Changing a minibinder against a bacterial tetratricopeptide repeat protein

The target was a tetratricopeptide repeat protein from Pseudomonas viridiflava, possibly a single domain of it.

Target sequence: AQWFSKAAEQGHAKAQRQLAILYYKGNGVGANDQQAFIWASKAGAQGDAEALTLLGTLNFRGKGTPANPQNAVKLLTQAANAGDGLAFEMLGAANLHGTGIPKDVPTALRWYT

Starting binder: SRRRLRRQARRFRRNVRRMSDLVPVDENEELLDEANESLAEFSEIVDEALGNGDAEDDAAFWRDVFRRLLRVRMRLFGRLVLALQQ

Modelled complex:
């Protein structure tokens, strides 16, 4: 909880996303899923594409929020629309395997192209 | 084309690095090993394609290159999404 925490409290979305990652991984701080969820939500609310991807992951795994694969896919869609390439890859995979959304191989291939 | 290839290579490497932010290291050593293998396979395909100076106008060549890269991407990110469901 160093200068990331200070910048995150001042509303800087990138700092909020980085703080969420630190709490999620327990890297240099004690792991805390609730704090990861709170900070990822704040950054995502500001449109940070990578924070929306992280929030989708937390929803897949039930970390800081009950597991909800359908909501995770909705969040990944928001992240992809905001320009996060990793979200594109994950949406392709979700459609390919029917995770949180019905299996749809043609749709999966569109996300990858 | 070479420019599309280099852009896709940068995106792939960035996306793989970001996987570690989504999967805590102590929870999925096998996925991280697969990511390293995928990075190596992806890089080999990219290096081979960039080293072929005579292929720039060959649509079939580039189609094959991007198909091979897509297979690597589908395999790795499929494993990621399935792992997150555990």
């Amino acid at each position: 909880a160093q200068w990331f925490s200070k910048a995150a409290e001042q509303g800087h979305a990138k700092a909020q996303r980085q703080l969420a990652i630190l709490y999620y991984k327990g890297n240099g701080v004690g792991a805390n899923d609730q704090q990861a969820f709170i900070w990822a939500s704040k950054a995502g609310a500001q449109g940070d594409a990578e924070a929306l991807t992280l929030l989708g992951t937390l929803n897949f795994r039930g970390k800081g929020t009950p597991a909800n694969p359908q909501n995770a896919v909705k969040l990944l869609t928001q992240a992809a629309n905001a320009g996060d390439g990793l979200a594109f890859e994950m949406l392709g995979a979700a459609n390919l395997h029917g995770t949180g959304i019905p299996k749809d191989v043609p749709t999966a291939l569109r996300w990858y192209t | 084309s070479r420019r599309r290839l280099r852009r896709q290579a940068r995106r792939f490497r960035r996306n793989v690095r970001r996987m570690s932010d989504l999967v805590p290291v102590d929870e999925n050593e096998e996925l991280l090993d697969e990511a390293n293998e995928s990075l190596a396979e992806f890089s080999e395909i990219v290096d081979e394609a960039l080293g072929n100076g005579d292929a720039e106008d060959d649509a079939a060549f580039w189609r094959d290159v991007f198909r091979r890269l897509l297979r690597v991407r589908m395999r790795l990110f499929g494993r990621l999404v399935l792992a997150l469901q555990q």

All structures and all shifts in binding described here were predicted by computer, not measured.

The first mutant, M74I in the binder's third helix, left predicted affinity essentially unchanged. Methionine had reached target L96 and Y112, whereas the shorter, branched isoleucine met only Y112. The L96 contact seemed dispensable, and the starting design remained the current lead.

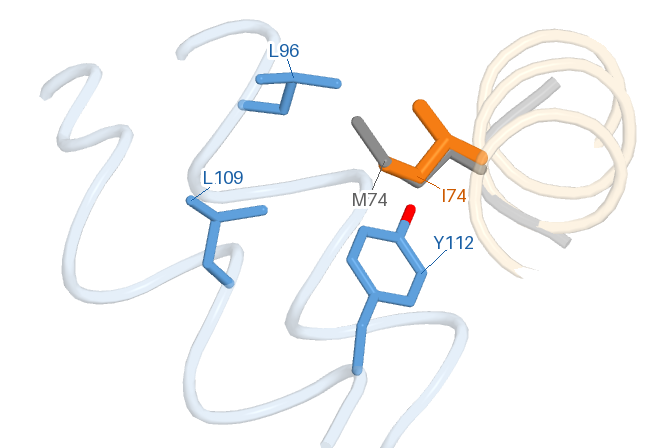
M74I is shown with target L96, L109 and Y112, with the old side chain in gray, the new one in orange and target residues in blue. The close-ups each come from a single predicted structure, whose polar contacts are dashed; the text goes by what most predictions agree on, which may be fewer bonds.

N28D, in a binder loop, was predicted to be helpful and became the current lead. Neither asparagine nor aspartate made lasting contact with the target, although binder V81 now touched target A94. The added negative charge may have acted indirectly, but the contacts gave no clear explanation.

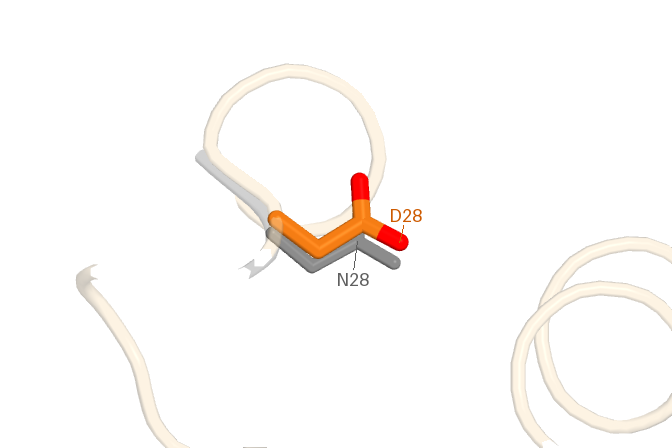
N28D is shown with no target residue near enough to draw.

E29P, in the second helix, was predicted to be harmless but was not kept. Both glutamate and the rigid proline stayed clear of the target. Elsewhere, binder L82 lost touch with target H97 at no apparent cost.

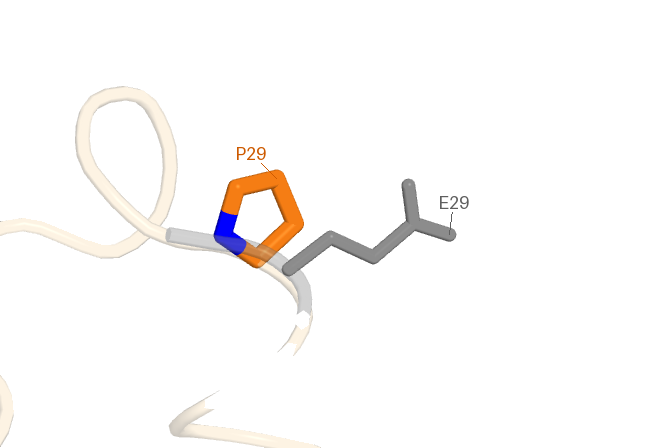
E29P is shown without target residues, as none lies close enough.

Combining S20Y in the first helix with L82M and L84Y in the third lowered predicted affinity. M82 still met target H97, and Y84 kept leucine's contacts with target T57, F60 and R61. Position 20 went from grazing target K25 to forming a backbone hydrogen bond with it, while binder D21 lost its salt bridge to that lysine. The bulkier residues found no new partners, but none could be blamed individually.

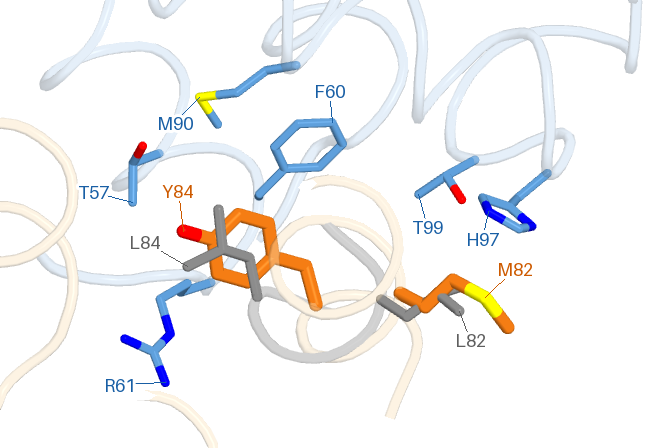
L84Y and L82M are shown with target T57, F60, R61 and H97.

V81L, in the third helix, made little difference to predicted affinity and was set aside. Like valine, leucine touched target A93, A94 and T99, but it exchanged target M90 for F60. In the first helix, binder M19 gained target L86 and M90 while binder L22 lost L54 and M90. The nonpolar contacts appeared to be redistributed rather than improved.

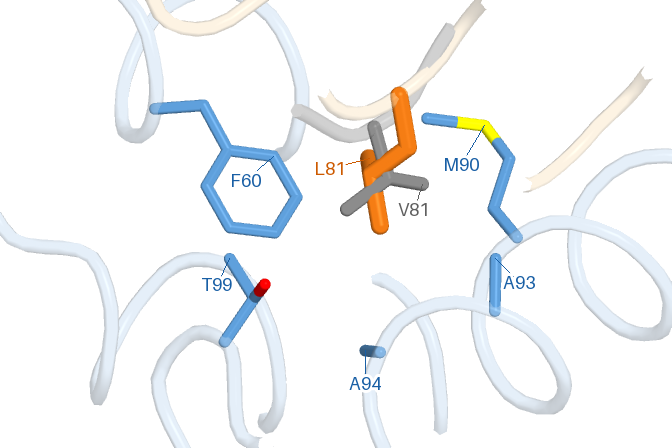
V81L is shown with target F60, M90, A93, A94 and T99.

M74I, now made on the lead carrying N28D, was expected to hurt. This time isoleucine kept both of methionine's target partners, L96 and Y112. Binder Q85 gained a hydrogen bond to target T99, but binder V81 lost target A94. Any penalty therefore seemed to arise away from position 74.

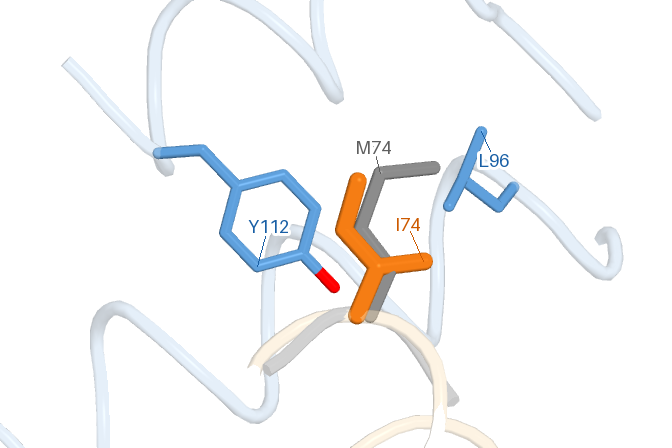
M74I is shown beside target L96 and Y112.

With D21S in the first helix and F77I and L82E in the third, predicted affinity was much lower. Serine gave up aspartate's salt bridge to target K25, and glutamate lost leucine's contact with target H97. Isoleucine kept phenylalanine's contact with target E89 but traded L86 for M90 and A93. Binder N15 also lost its hydrogen bond to the target L86 backbone, and binder R18 its salt bridge to target E50. Losing several polar links together may have been costly, though no change was isolated.

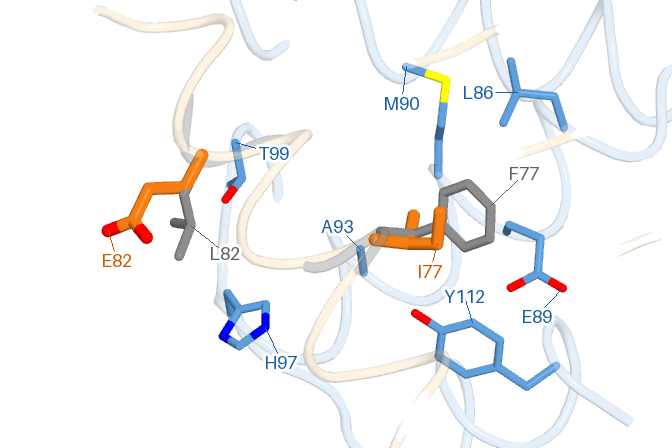
F77I and L82E are shown with target L86, E89, M90, A93 and H97.

L82H alone was predicted to be neutral and was not adopted. The more polar histidine lost leucine's contact with target H97, and binder V81 slipped away from target A94. Position 82 apparently contributed little, and the A94 contact alone was unlikely to explain the earlier results.

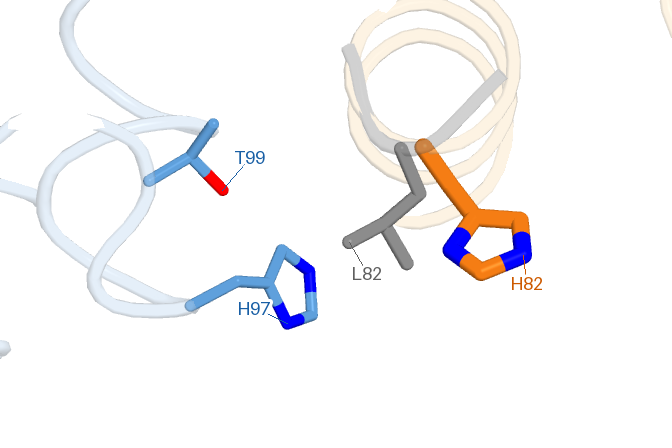
L82H is shown near target H97 and T99.

Three changes in the first helix, N15I, S20D and L22Y, were together predicted to be harmful. Isoleucine lay against target G85 and L86 but could not replace asparagine's side-chain hydrogen bond to the L86 backbone. D20 made a backbone hydrogen bond to target K25. Tyrosine exchanged leucine's contacts with target T57 and M90 for T53 and L86, and hydrogen-bonded to the target E50 backbone. Meanwhile, salt bridges from binder R14 to target E50 and from binder D21 to target K25 disappeared, perhaps outweighing the gains.

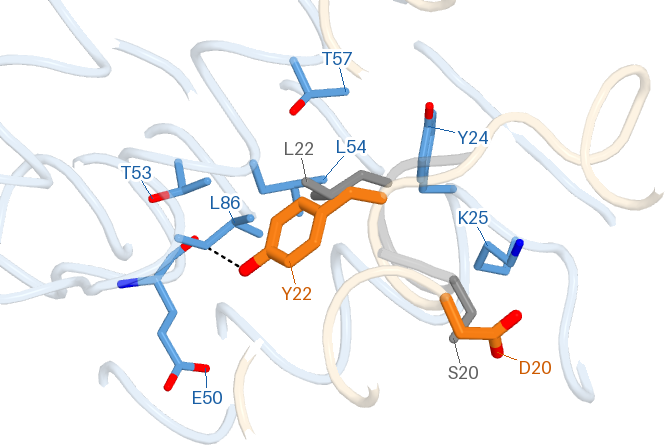
L22Y and S20D are shown with target Y24, K25, E50, T53, L54 and L86.

Predicted affinity held steady with D21I, and the current lead was retained. The new isoleucine kept aspartate's contact with the target's own I21 but, being uncharged, lost the salt bridge to target K25. That bridge was apparently not essential, at least with a nonpolar replacement.

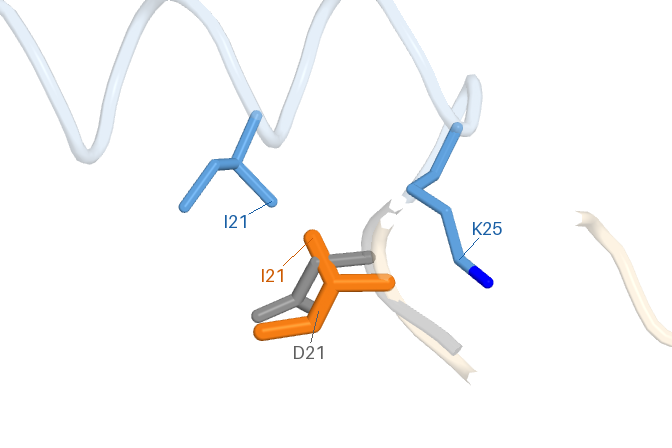
The binder change D21I is shown with target I21 and K25.

M19G and D21E in the first helix, combined with P24G in the following loop, were expected to hurt. Position 19 had little target contact before or after. Glutamate preserved the bridge to target K25, while G24 lost proline's contact with target Y24. The backbones of binder L22 and V23 hydrogen-bonded to target R61, which lost its salt bridge to binder E27. Two glycines may have made this stretch too flexible, particularly since glycine tends to destabilize helices.

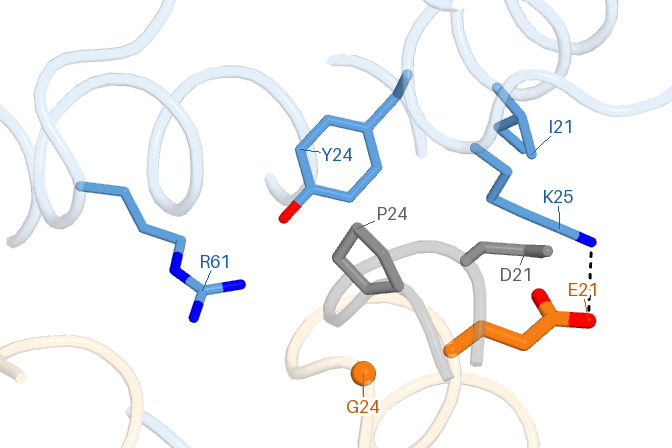
D21E and P24G are shown with target I21, Y24, K25 and R61.

The mutant carrying R18N, L22Y and V81A had much lower predicted affinity. In the first helix, arginine had formed salt bridges with target E50 and D84, which the short, neutral asparagine only brushed. Y22 hydrogen-bonded to target E50, evidently without compensating. Alanine kept only target T99, losing valine's contacts with M90, A93 and A94. Both the lost charge and the lost nonpolar bulk were plausible causes.

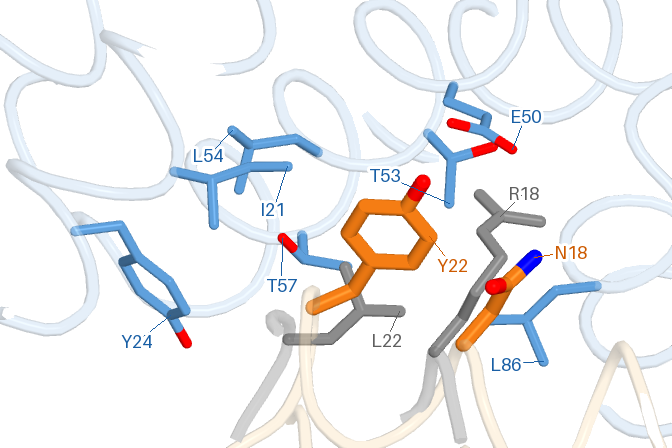
L22Y and R18N are shown with target Y24, E50, T53, L54 and L86.

L22D was predicted to be harmless, though it was not carried forward. Aspartate gave up leucine's contacts with target L54, T57 and M90, touched target I21 and sat near the like-charged target E50. Its backbone hydrogen bond to target Y24 survived, and binder D21 and V23 added backbone bonds to the target. This end of the helix seemed able to substitute backbone interactions for side-chain packing.

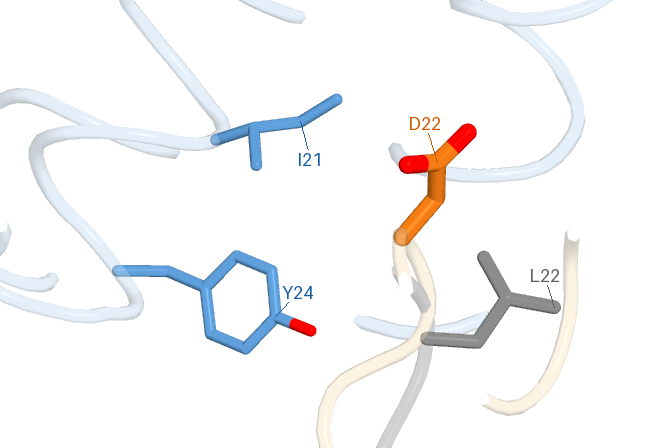
L22D is shown with target I21 and Y24, with the old binder overlaid on the new pose.

R73I, in the third helix, sharply lowered predicted affinity. Arginine had made a salt bridge with target E89 and a hydrogen bond to the backbone of target Y112. Isoleucine could make neither and simply rested against Y112. Because this change stood alone, it gave strong evidence that the site favored a long, positively charged hydrogen-bond donor.

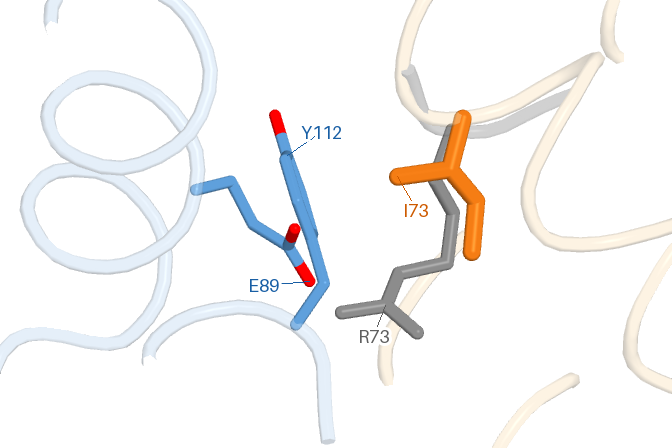
R73I is shown with target E89 and Y112.

The loop change E27D was predicted to be harmful. Glutamate had formed a salt bridge with target R61, but aspartate, one carbon shorter, only grazed it. Binder D21 also lost its bridge to target K25. Since the charge was unchanged, reach was the likely problem.

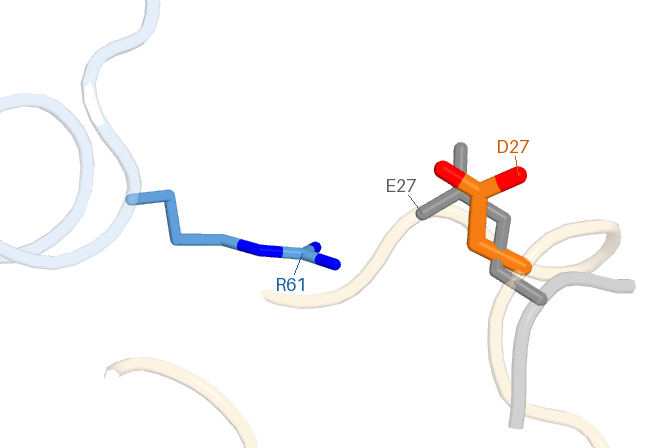
E27D is shown beside target R61.

P24G, M74I and Q85T together raised predicted affinity, and this mutant became the current lead. G24 again lost target Y24, and I74 touched target Y112 but not L96. In the third helix, the smaller, branched T85 lay against target F60, where glutamine had met T99. Binder M19 settled onto target L86 and M90, while binder L22 lost target L54 and M90 and made a backbone hydrogen bond to target R61. M74I had never helped alone, but neither of the other changes was tested singly, so the credit belonged to the combination.

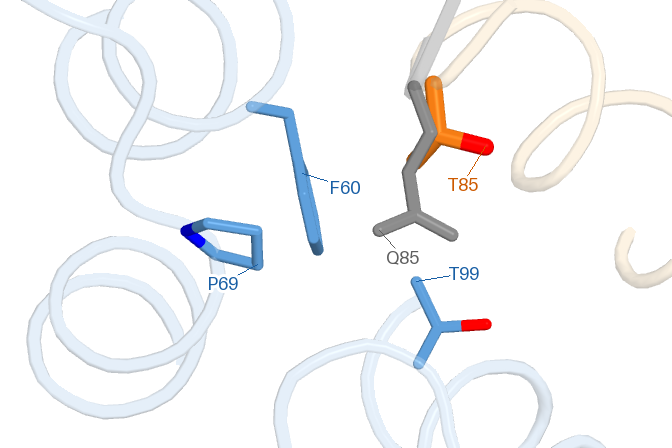
Q85T is shown with target F60, P69 and T99.

On this lead, M19F was expected to hurt badly. Methionine had been lying against target L86 and M90, and phenylalanine held neither contact. New contacts elsewhere, including binder L80 with target M90, did not compensate. The rigid ring probably could not fit where a flexible chain had.

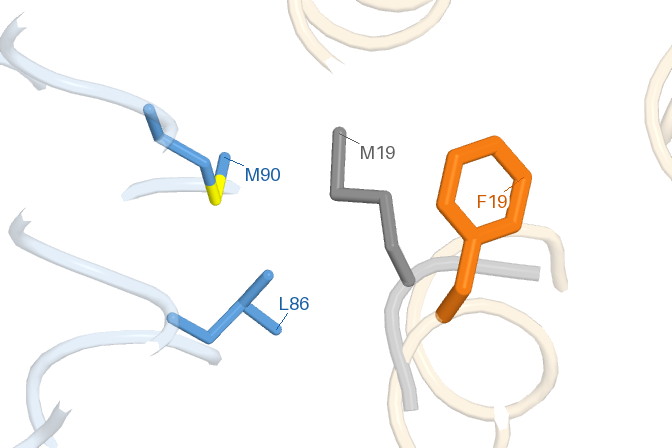
M19F is shown with target L86 and M90.

V81L, made again in this new background, gave higher predicted affinity and was kept. Valine now touched only target M90 and A93, whereas leucine spanned target F60, A93, A94 and T99. Binder L84 lost target F60 but gained a backbone hydrogen bond to target R61. Leucine had the same partners as before, so it may have helped this time because valine had left more of the patch unfilled.

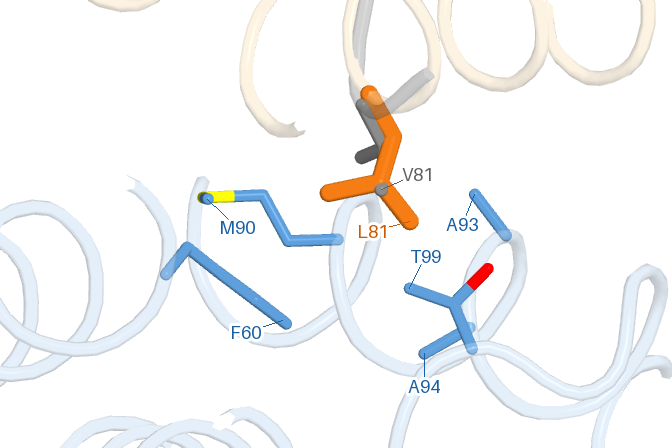
V81L is shown among target F60, M90, A93, A94 and T99.

That mutant was the best overall, carrying P24G, N28D, M74I, V81L and Q85T. Its interface was modelled with confidence, and its predicted affinity was much higher than that of the starting design.

Final binder: SRRRLRRQARRFRRNVRRMSDLVGVDEDEELLDEANESLAEFSEIVDEALGNGDAEDDAAFWRDVFRRLLRVRIRLFGRLLLALTQ

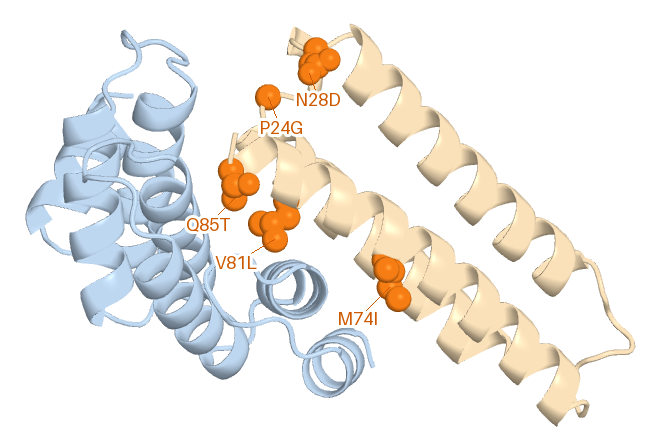
The whole final complex is shown with the target in pale blue, the binder in pale orange and the side chains that differ from the start as orange spheres.

Overall, the predictions favored positive charges facing the target's acidic residues, with well-fitted nonpolar side chains nearby. Binder R73, linking target E89 and the Y112 backbone, had the clearest support. Binder R14 and R18 against target E50, R18 against D84, and N15 against the L86 backbone also appeared worth keeping, although the evidence came from combined changes. Among binder nonpolar positions, the model favored flexible methionine at 19 for target L86 and M90, and, in the later background, leucine at 81 for target F60, A93, A94 and T99. Threonine at 85 and aspartate at 28 belonged to the preferred design, while positions 21, 22, 29 and 82 each tolerated a very different side chain. The predictions argued against removing the arginine at 73, placing phenylalanine at 19 or shortening the glutamate at 27, and against assuming that a change would behave alike in every background.